Engineer: The target is the IIA component of a mannose/fructose/sorbose-specific phosphotransferase system from Bacillota: MINILITTHGELAKGIVNSAKMIIGKFENVEYLVFDETMGISIYEEKLAQILMNVDEERQWLIFTDILGGTPFNTVSKFSFNNDNIAVFYGINLPLLMEAILTKEGKKVQEMAQSLIKTLPDTAGLSTI

The starting antibody Fv, with its heavy chain (HC) and light chain (LC) each numbered sequentially, is: VH: QVQLQQSAAELARPGASVKMSCKASGYFNPFDVMHWIKQRPGQGLEWIGYILFLFGTTEYNQKFRDKTTLTADKSSSTAYMQLSSLTSEDSAVYYCARFIFGPQELDYWGQGTLVTVSA VL: QAVVTQESALTTSPGETVTLTCRSSTGDATDFDYANWVQEKPDHLFTGLIGGNNKRVPGVPARFSGSLIGDKAALTITGAQTEDEAIYFCALIYLLRTVFGGGTKLTVL

Structure prediction before any mutation:
Amino acid sequence: MINILITTHGELAKGIVNSAKMIIGKFENVEYLVFDETMGISIYEEKLAQILMNVDEERQWLIFTDILGGTPFNTVSKFSFNNDNIAVFYGINLPLLMEAILTKEGKKVQEMAQSLIKTLPDTAGLSTI
Amino acid sequence: QVQLQQSAAELARPGASVKMSCKASGYFNPFDVMHWIKQRPGQGLEWIGYILFLFGTTEYNQKFRDKTTLTADKSSSTAYMQLSSLTSEDSAVYYCARFIFGPQELDYWGQGTLVTVSA
Amino acid sequence: QAVVTQESALTTSPGETVTLTCRSSTGDATDFDYANWVQEKPDHLFTGLIGGNNKRVPGVPARFSGSLIGDKAALTITGAQTEDEAIYFCALIYLLRTVFGGGTKLTVL
């Protein structure tokens, strides 16, 4: 089972999940964690640990962050280090999240991550119309 | 407006494979979804599966998972369905239908491709 | 696997209002996100009517409306016309996975 966590600076995580619900309807095993400017890194890390405490071979996590090297990315990387049951992306966008939700059933998280990498160039672009 | 043009009728022997097409003409968004639907004579509609053009993402009705392969060419706005290991139970009309996420609707349907499986 | 149930047949008259219904075998409206309604006319002519529970496909006459009523999806034809004689399928959709009802034959006398 793949669980999805979106964690970002500010309300982006909540907003992108809400946008996905609007477009594709209800879905399960998708959570968000906002890192807001009033939150200390210790509190954020504690909340993240509570979400990820159930990680094992049967309960895997695909984590989306906003920017490379930001607090969400750096903190989740502590949990993903030497742990094949967690995969981490940076640069979340709506098409990427939608693809992840639609195709996560029946996969291992590392397999899912390899599939998603192939889609990244098509998730954003300059209109030719 | 969008029109879905399906390939011509197929006559096949048991055990063979057939591959049919569904081409969208007019405005077509790569984020659109193509559904495939089976209708046997005098029977209702059976959902086979879908393909999302943008990524080639597919999902199948469990009944058809080992029978069916969906592919797409987003540059030509064409979806394909291959049926393998044909039996008489596969004799039917097969439809493509477009789904669009905004209004969450199956708006346009192809004219159908008749598949006849006979010895 | 869920079964989607529709009336097998309904009869109405020109100018009358008729409502077709559609539900999942579990009887719970939360088993799907979106209901769609599709019309089949003679010679396998399929046309989308309603998507997203209640949104008319562009070009569909205003007499067609969709709604959710309790645990059911509904298609209402307000002021039926003789050309509305057809088979009407509902499709219940969850994460793009789709289940069609058996279809309702509407006769307009």

Analyst: Every structure and binding effect here is computed, not measured.

Engineer: What happens with HC Thr57Leu + LC Leu96Phe?

Analyst: Predicted affinity falls sharply. In the parent sequence, HC Thr57 in CDR-H2 hydrogen-bonds to target Glu99 and rests against Thr103, while LC Leu96 in CDR-L3 touches target Leu102. The variant cannot be placed reliably. Leucine lacks threonine's hydroxyl and phenylalanine needs more room, so either edit could be responsible.

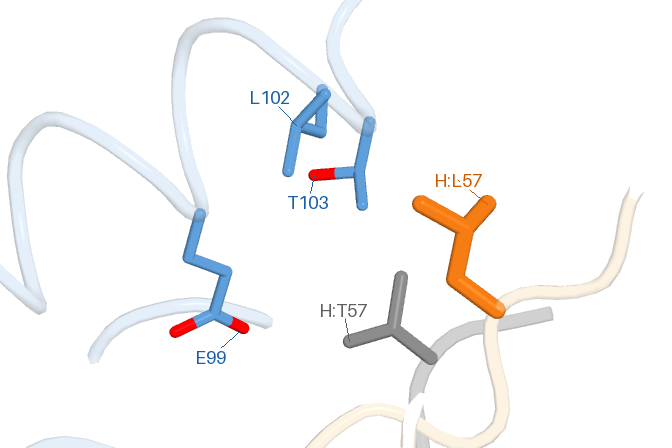
HC Thr57Leu near target Glu99, Leu102 and Thr103, with the old side chain gray, the new one orange and target residues blue. Throughout, dashed lines are the polar contacts of just the one model drawn; the text goes by what most predictions agree on, which may be fewer bonds.

Engineer: And HC Phe31Tyr + HC Phe55Tyr?

Analyst: The pair is predicted to bind more weakly. HC Phe31 in CDR-H1 lies against target Met98, and HC Phe55 in CDR-H2 covers target Glu99, Thr119, Asp122 and Thr123. With both tyrosines, the binding geometry becomes uncertain. An added hydroxyl may be hard to accommodate at either site.

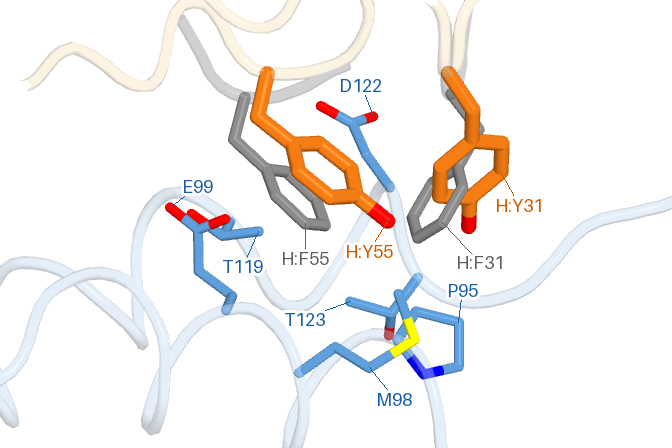
HC Phe31Tyr + HC Phe55Tyr, with target residues including Met98, Glu99 and Asp122.

Engineer: What about HC Phe31Leu?

Analyst: That brings a large predicted gain and becomes the parent sequence. The contacts don't explain it: leucine only grazes target Met98, HC Phe101 loses that same residue, LC Asp33 leaves target Gly25, and framework HC Lys74 loses its salt bridge to target Asp122. Perhaps the smaller side chain lets the antibody settle more comfortably.

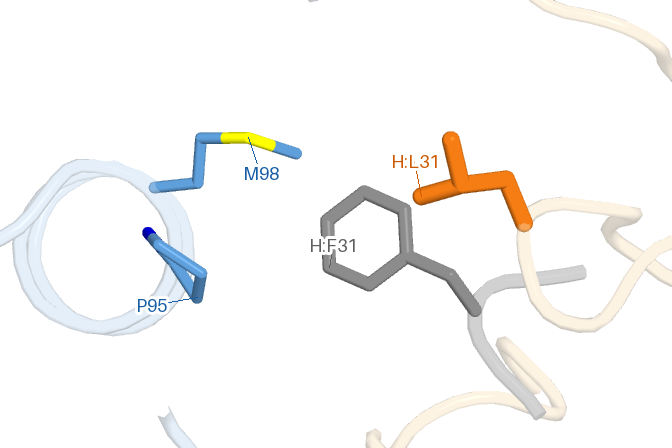
HC Phe31Leu beside target Pro95 and Met98.

Engineer: How does LC Phe32Arg + LC Asp33Glu fare in CDR-L1?

Analyst: Predicted affinity rises, and both edits carry forward. LC Phe32 has no lasting contact, whereas arginine forms a salt bridge with target Glu28. LC Glu33 gives up the aspartate's salt bridge and hydrogen bond to target Lys26, though LC Asp31 and Tyr34 gain contacts there. The new charge pair plausibly helps, but it isn't tested alone.

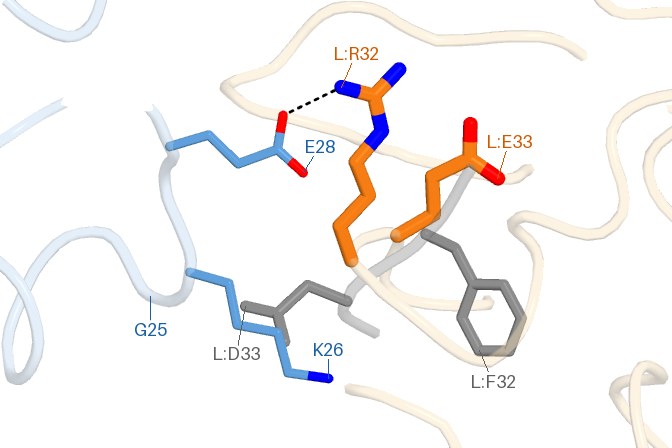
LC Phe32Arg + LC Asp33Glu near target Gly25, Lys26 and Glu28.

Engineer: What does HC Phe55Asn do?

Analyst: It is predicted to be deleterious. The ring spans target Pro95, Glu99, Thr119, Asp122 and Thr123, while asparagine just brushes the first three. Hydrogen bonds from HC Thr57 to target Glu99 and LC Tyr94 to target Glu28 also disappear, despite new contacts elsewhere. A small polar group probably covers this helical surface poorly.

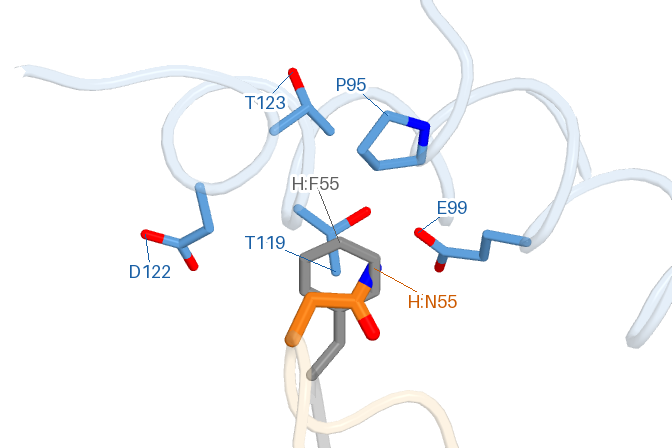
HC Phe55Asn with target Pro95, Glu99, Thr119, Asp122 and Thr123.

Engineer: And HC Phe55Leu + LC Asp28Ala?

Analyst: This variant is predicted to bind more tightly, so it is the new parent sequence. Leucine retains target Pro95, Asp122 and Thr123, while HC Leu31 gains target Ile23 and HC Glu59 gains target Thr103. LC position 28 makes no stable contact either way. Given the asparagine result, HC position 55 seems to need nonpolar bulk but not a ring, although the alanine may contribute indirectly.

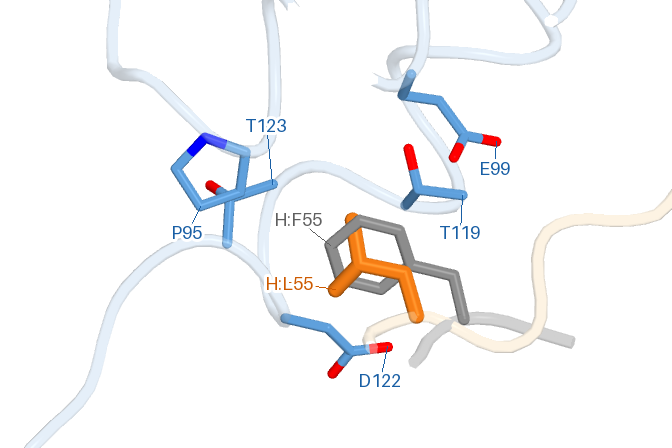
HC Phe55Leu with target residues including Pro95, Asp122 and Thr123.

Engineer: What comes of HC Glu105Leu in CDR-H3?

Analyst: Predicted affinity is essentially unchanged, and the parent sequence stays. Neither side chain engages the target consistently, which may be why removing the charge matters little.

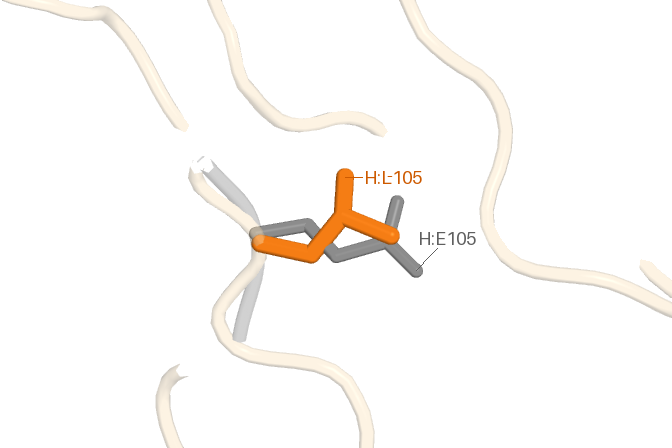
HC Glu105Leu, with no target residue close enough to draw.

Engineer: What about HC Thr57Lys + LC Leu95Ile?

Analyst: There is a large predicted loss. Lysine replaces the hydrogen bond to target Glu99 with a salt bridge and bonds to target Ser115, but it also brings positive charge close to target Lys107. In CDR-L3, LC Leu95 touches target Phe27, Ile101 and Leu102; isoleucine keeps only Leu102 and adds target Glu105. HC Leu31 and Leu55 each lose a contact too. Repulsion or disturbed packing could outweigh the salt bridge.

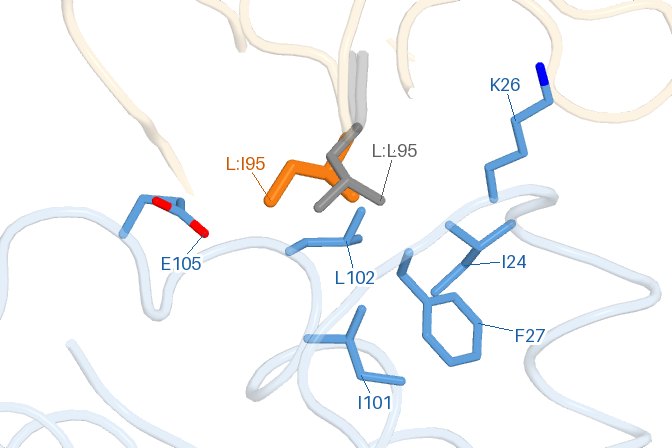
LC Leu95Ile with target residues including Phe27, Ile101, Leu102 and Glu105.

Engineer: How does HC Gln104Phe + LC Leu96Ala turn out?

Analyst: The pair is predicted to be neutral and isn't kept. In CDR-H3, glutamine's hydrogen bond to the backbone of target Ile24 gives way to ring packing against Ile24 and Gly25. Alanine loses target Leu102, LC Tyr34 loses its bond to target Lys26, and LC Leu95 picks up target Ile24. Gains and losses may cancel, so neither edit is necessarily neutral alone.

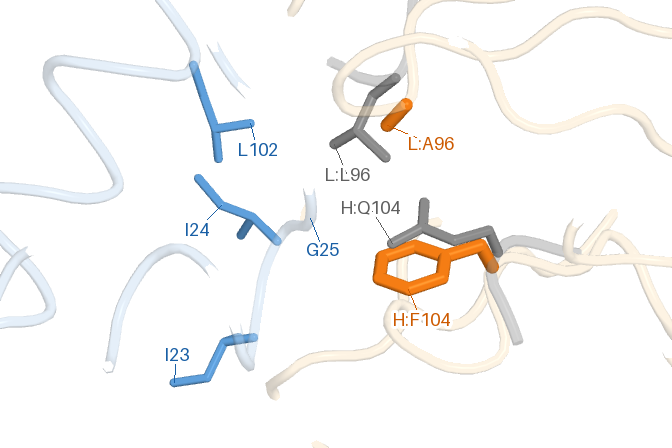
HC Gln104Phe + LC Leu96Ala near target Ile23, Ile24, Gly25 and Leu102.

Engineer: And HC Tyr50Leu + HC Leu52Tyr in CDR-H2?

Analyst: Predicted affinity decreases. Both original residues skim target Leu102. Afterwards, HC Leu50 has no persistent contact and HC Tyr52 only brushes target Met98, Glu99 and Leu102. Some contacts appear elsewhere, but HC Leu31 loses target Ile23 and HC Leu55 loses target Pro95. Moving the ring may unsettle these neighbours.

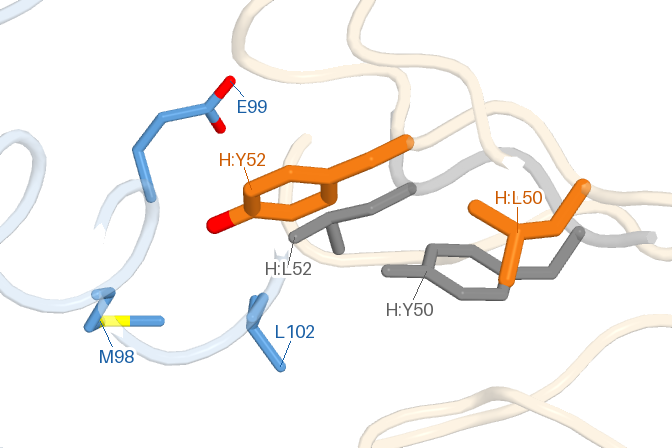
HC Tyr50Leu + HC Leu52Tyr beside target Met98, Glu99 and Leu102.

Engineer: What is the effect of LC Asp31Ile?

Analyst: Predicted affinity holds about level, so aspartate stays. It hydrogen-bonds to target Lys26 through its own backbone, whereas isoleucine makes only glancing contact. That bond appears dispensable here.

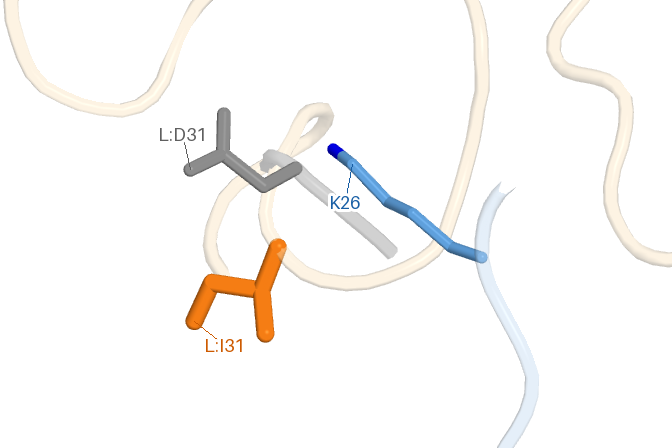
LC Asp31Ile next to target Lys26.

Engineer: What happens with HC Glu105Leu + LC Thr30Gly + LC Glu33Asp + LC Leu95Val?

Analyst: Predicted affinity increases, and all four enter the parent sequence. LC Gly30 and the restored Asp33 each bond to target Lys26 through their backbones, where their predecessors have no regular contact. LC Val95 keeps target Phe27 but releases Ile101 and Leu102. LC Tyr34 and Tyr94 add packing against target Gly25 and Glu28, respectively, while HC Leu55 loses target Thr123. HC Leu105 still makes no lasting contact and is neutral alone in its earlier round. A better-fitting CDR-L1 is a reasonable inference, but no single edit can take the credit.

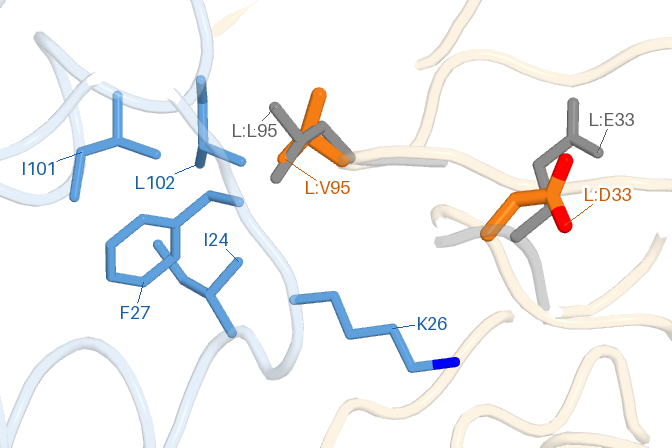
LC Glu33Asp + LC Leu95Val with target residues including Lys26, Phe27 and Leu102.

Engineer: What about HC Leu31Tyr + LC Val95Trp?

Analyst: The variant is predicted to bind far more weakly. HC Leu31 sits against target Ile23 and LC Val95 against target Phe27; with the two rings, no dependable arrangement emerges. Crowding is plausible at either site and would fit the earlier preference for leucine over phenylalanine at HC position 31.

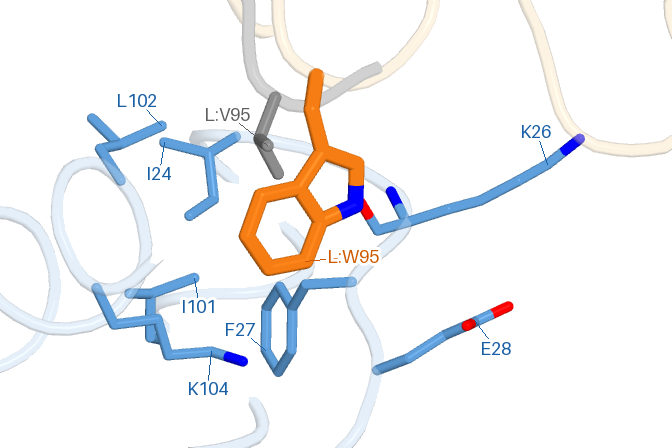
LC Val95Trp with target residues including Phe27, Ile101 and Leu102.

Engineer: And HC Phe101Ile in CDR-H3?

Analyst: That gives a predicted loss and is dropped. Both side chains touch target Ile23 and Ile24, so the contacts don't reveal why. A broad ring may cover this hydrophobic pair better than a branched chain.

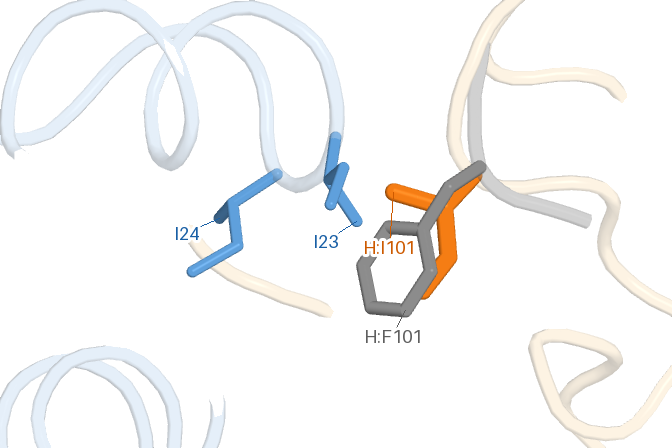
HC Phe101Ile against target Ile23 and Ile24.

Engineer: Which design is best overall?

Analyst: The one from the four-edit round, with a confidently modelled interface and a large predicted gain over the start. It carries HC Phe31Leu + HC Phe55Leu + HC Glu105Leu + LC Asp28Ala + LC Thr30Gly + LC Phe32Arg + LC Leu95Val.

Its sequence is: VH: QVQLQQSAAELARPGASVKMSCKASGYFNPLDVMHWIKQRPGQGLEWIGYILFLLGTTEYNQKFRDKTTLTADKSSSTAYMQLSSLTSEDSAVYYCARFIFGPQLLDYWGQGTLVTVSA VL: QAVVTQESALTTSPGETVTLTCRSSTGAAGDRDYANWVQEKPDHLFTGLIGGNNKRVPGVPARFSGSLIGDKAALTITGAQTEDEAIYFCALIYVLRTVFGGGTKLTVL

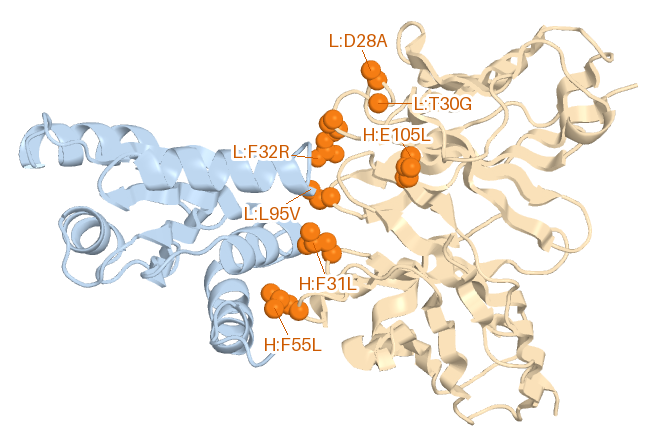
The final complex, with the target pale blue, the binder pale orange and side chains that differ from the start as orange spheres.

Engineer: What does this target want from a binder?

Analyst: On its helices, the predictions favor well-sized hydrophobic side chains: leucine at HC 31 and phenylalanine at HC 101 around target Ile23 and Ile24, and leucine at HC 55 against target Thr119 and Asp122. The best design also keeps HC Thr57 hydrogen-bonded to target Glu99, with HC Glu59 pairing with target Lys107.

Along the target loop from Gly25 to Glu28, they favor a largely polar fit: CDR-L1 backbone bonds to target Lys26, LC Arg32 opposite target Glu28, and LC Tyr34 and Tyr94 supplying both packing and hydrogen bonds, with compact LC Val95 beside target Phe27.

They argue against phenylalanine at HC 31, asparagine at HC 55 and isoleucine at HC 101. Tyrosine at HC 31 or 55, leucine or lysine at HC 57, isoleucine or tryptophan at LC 95, phenylalanine at LC 96 and swapping HC 50 with 52 also warrant caution, though that evidence comes only from paired edits.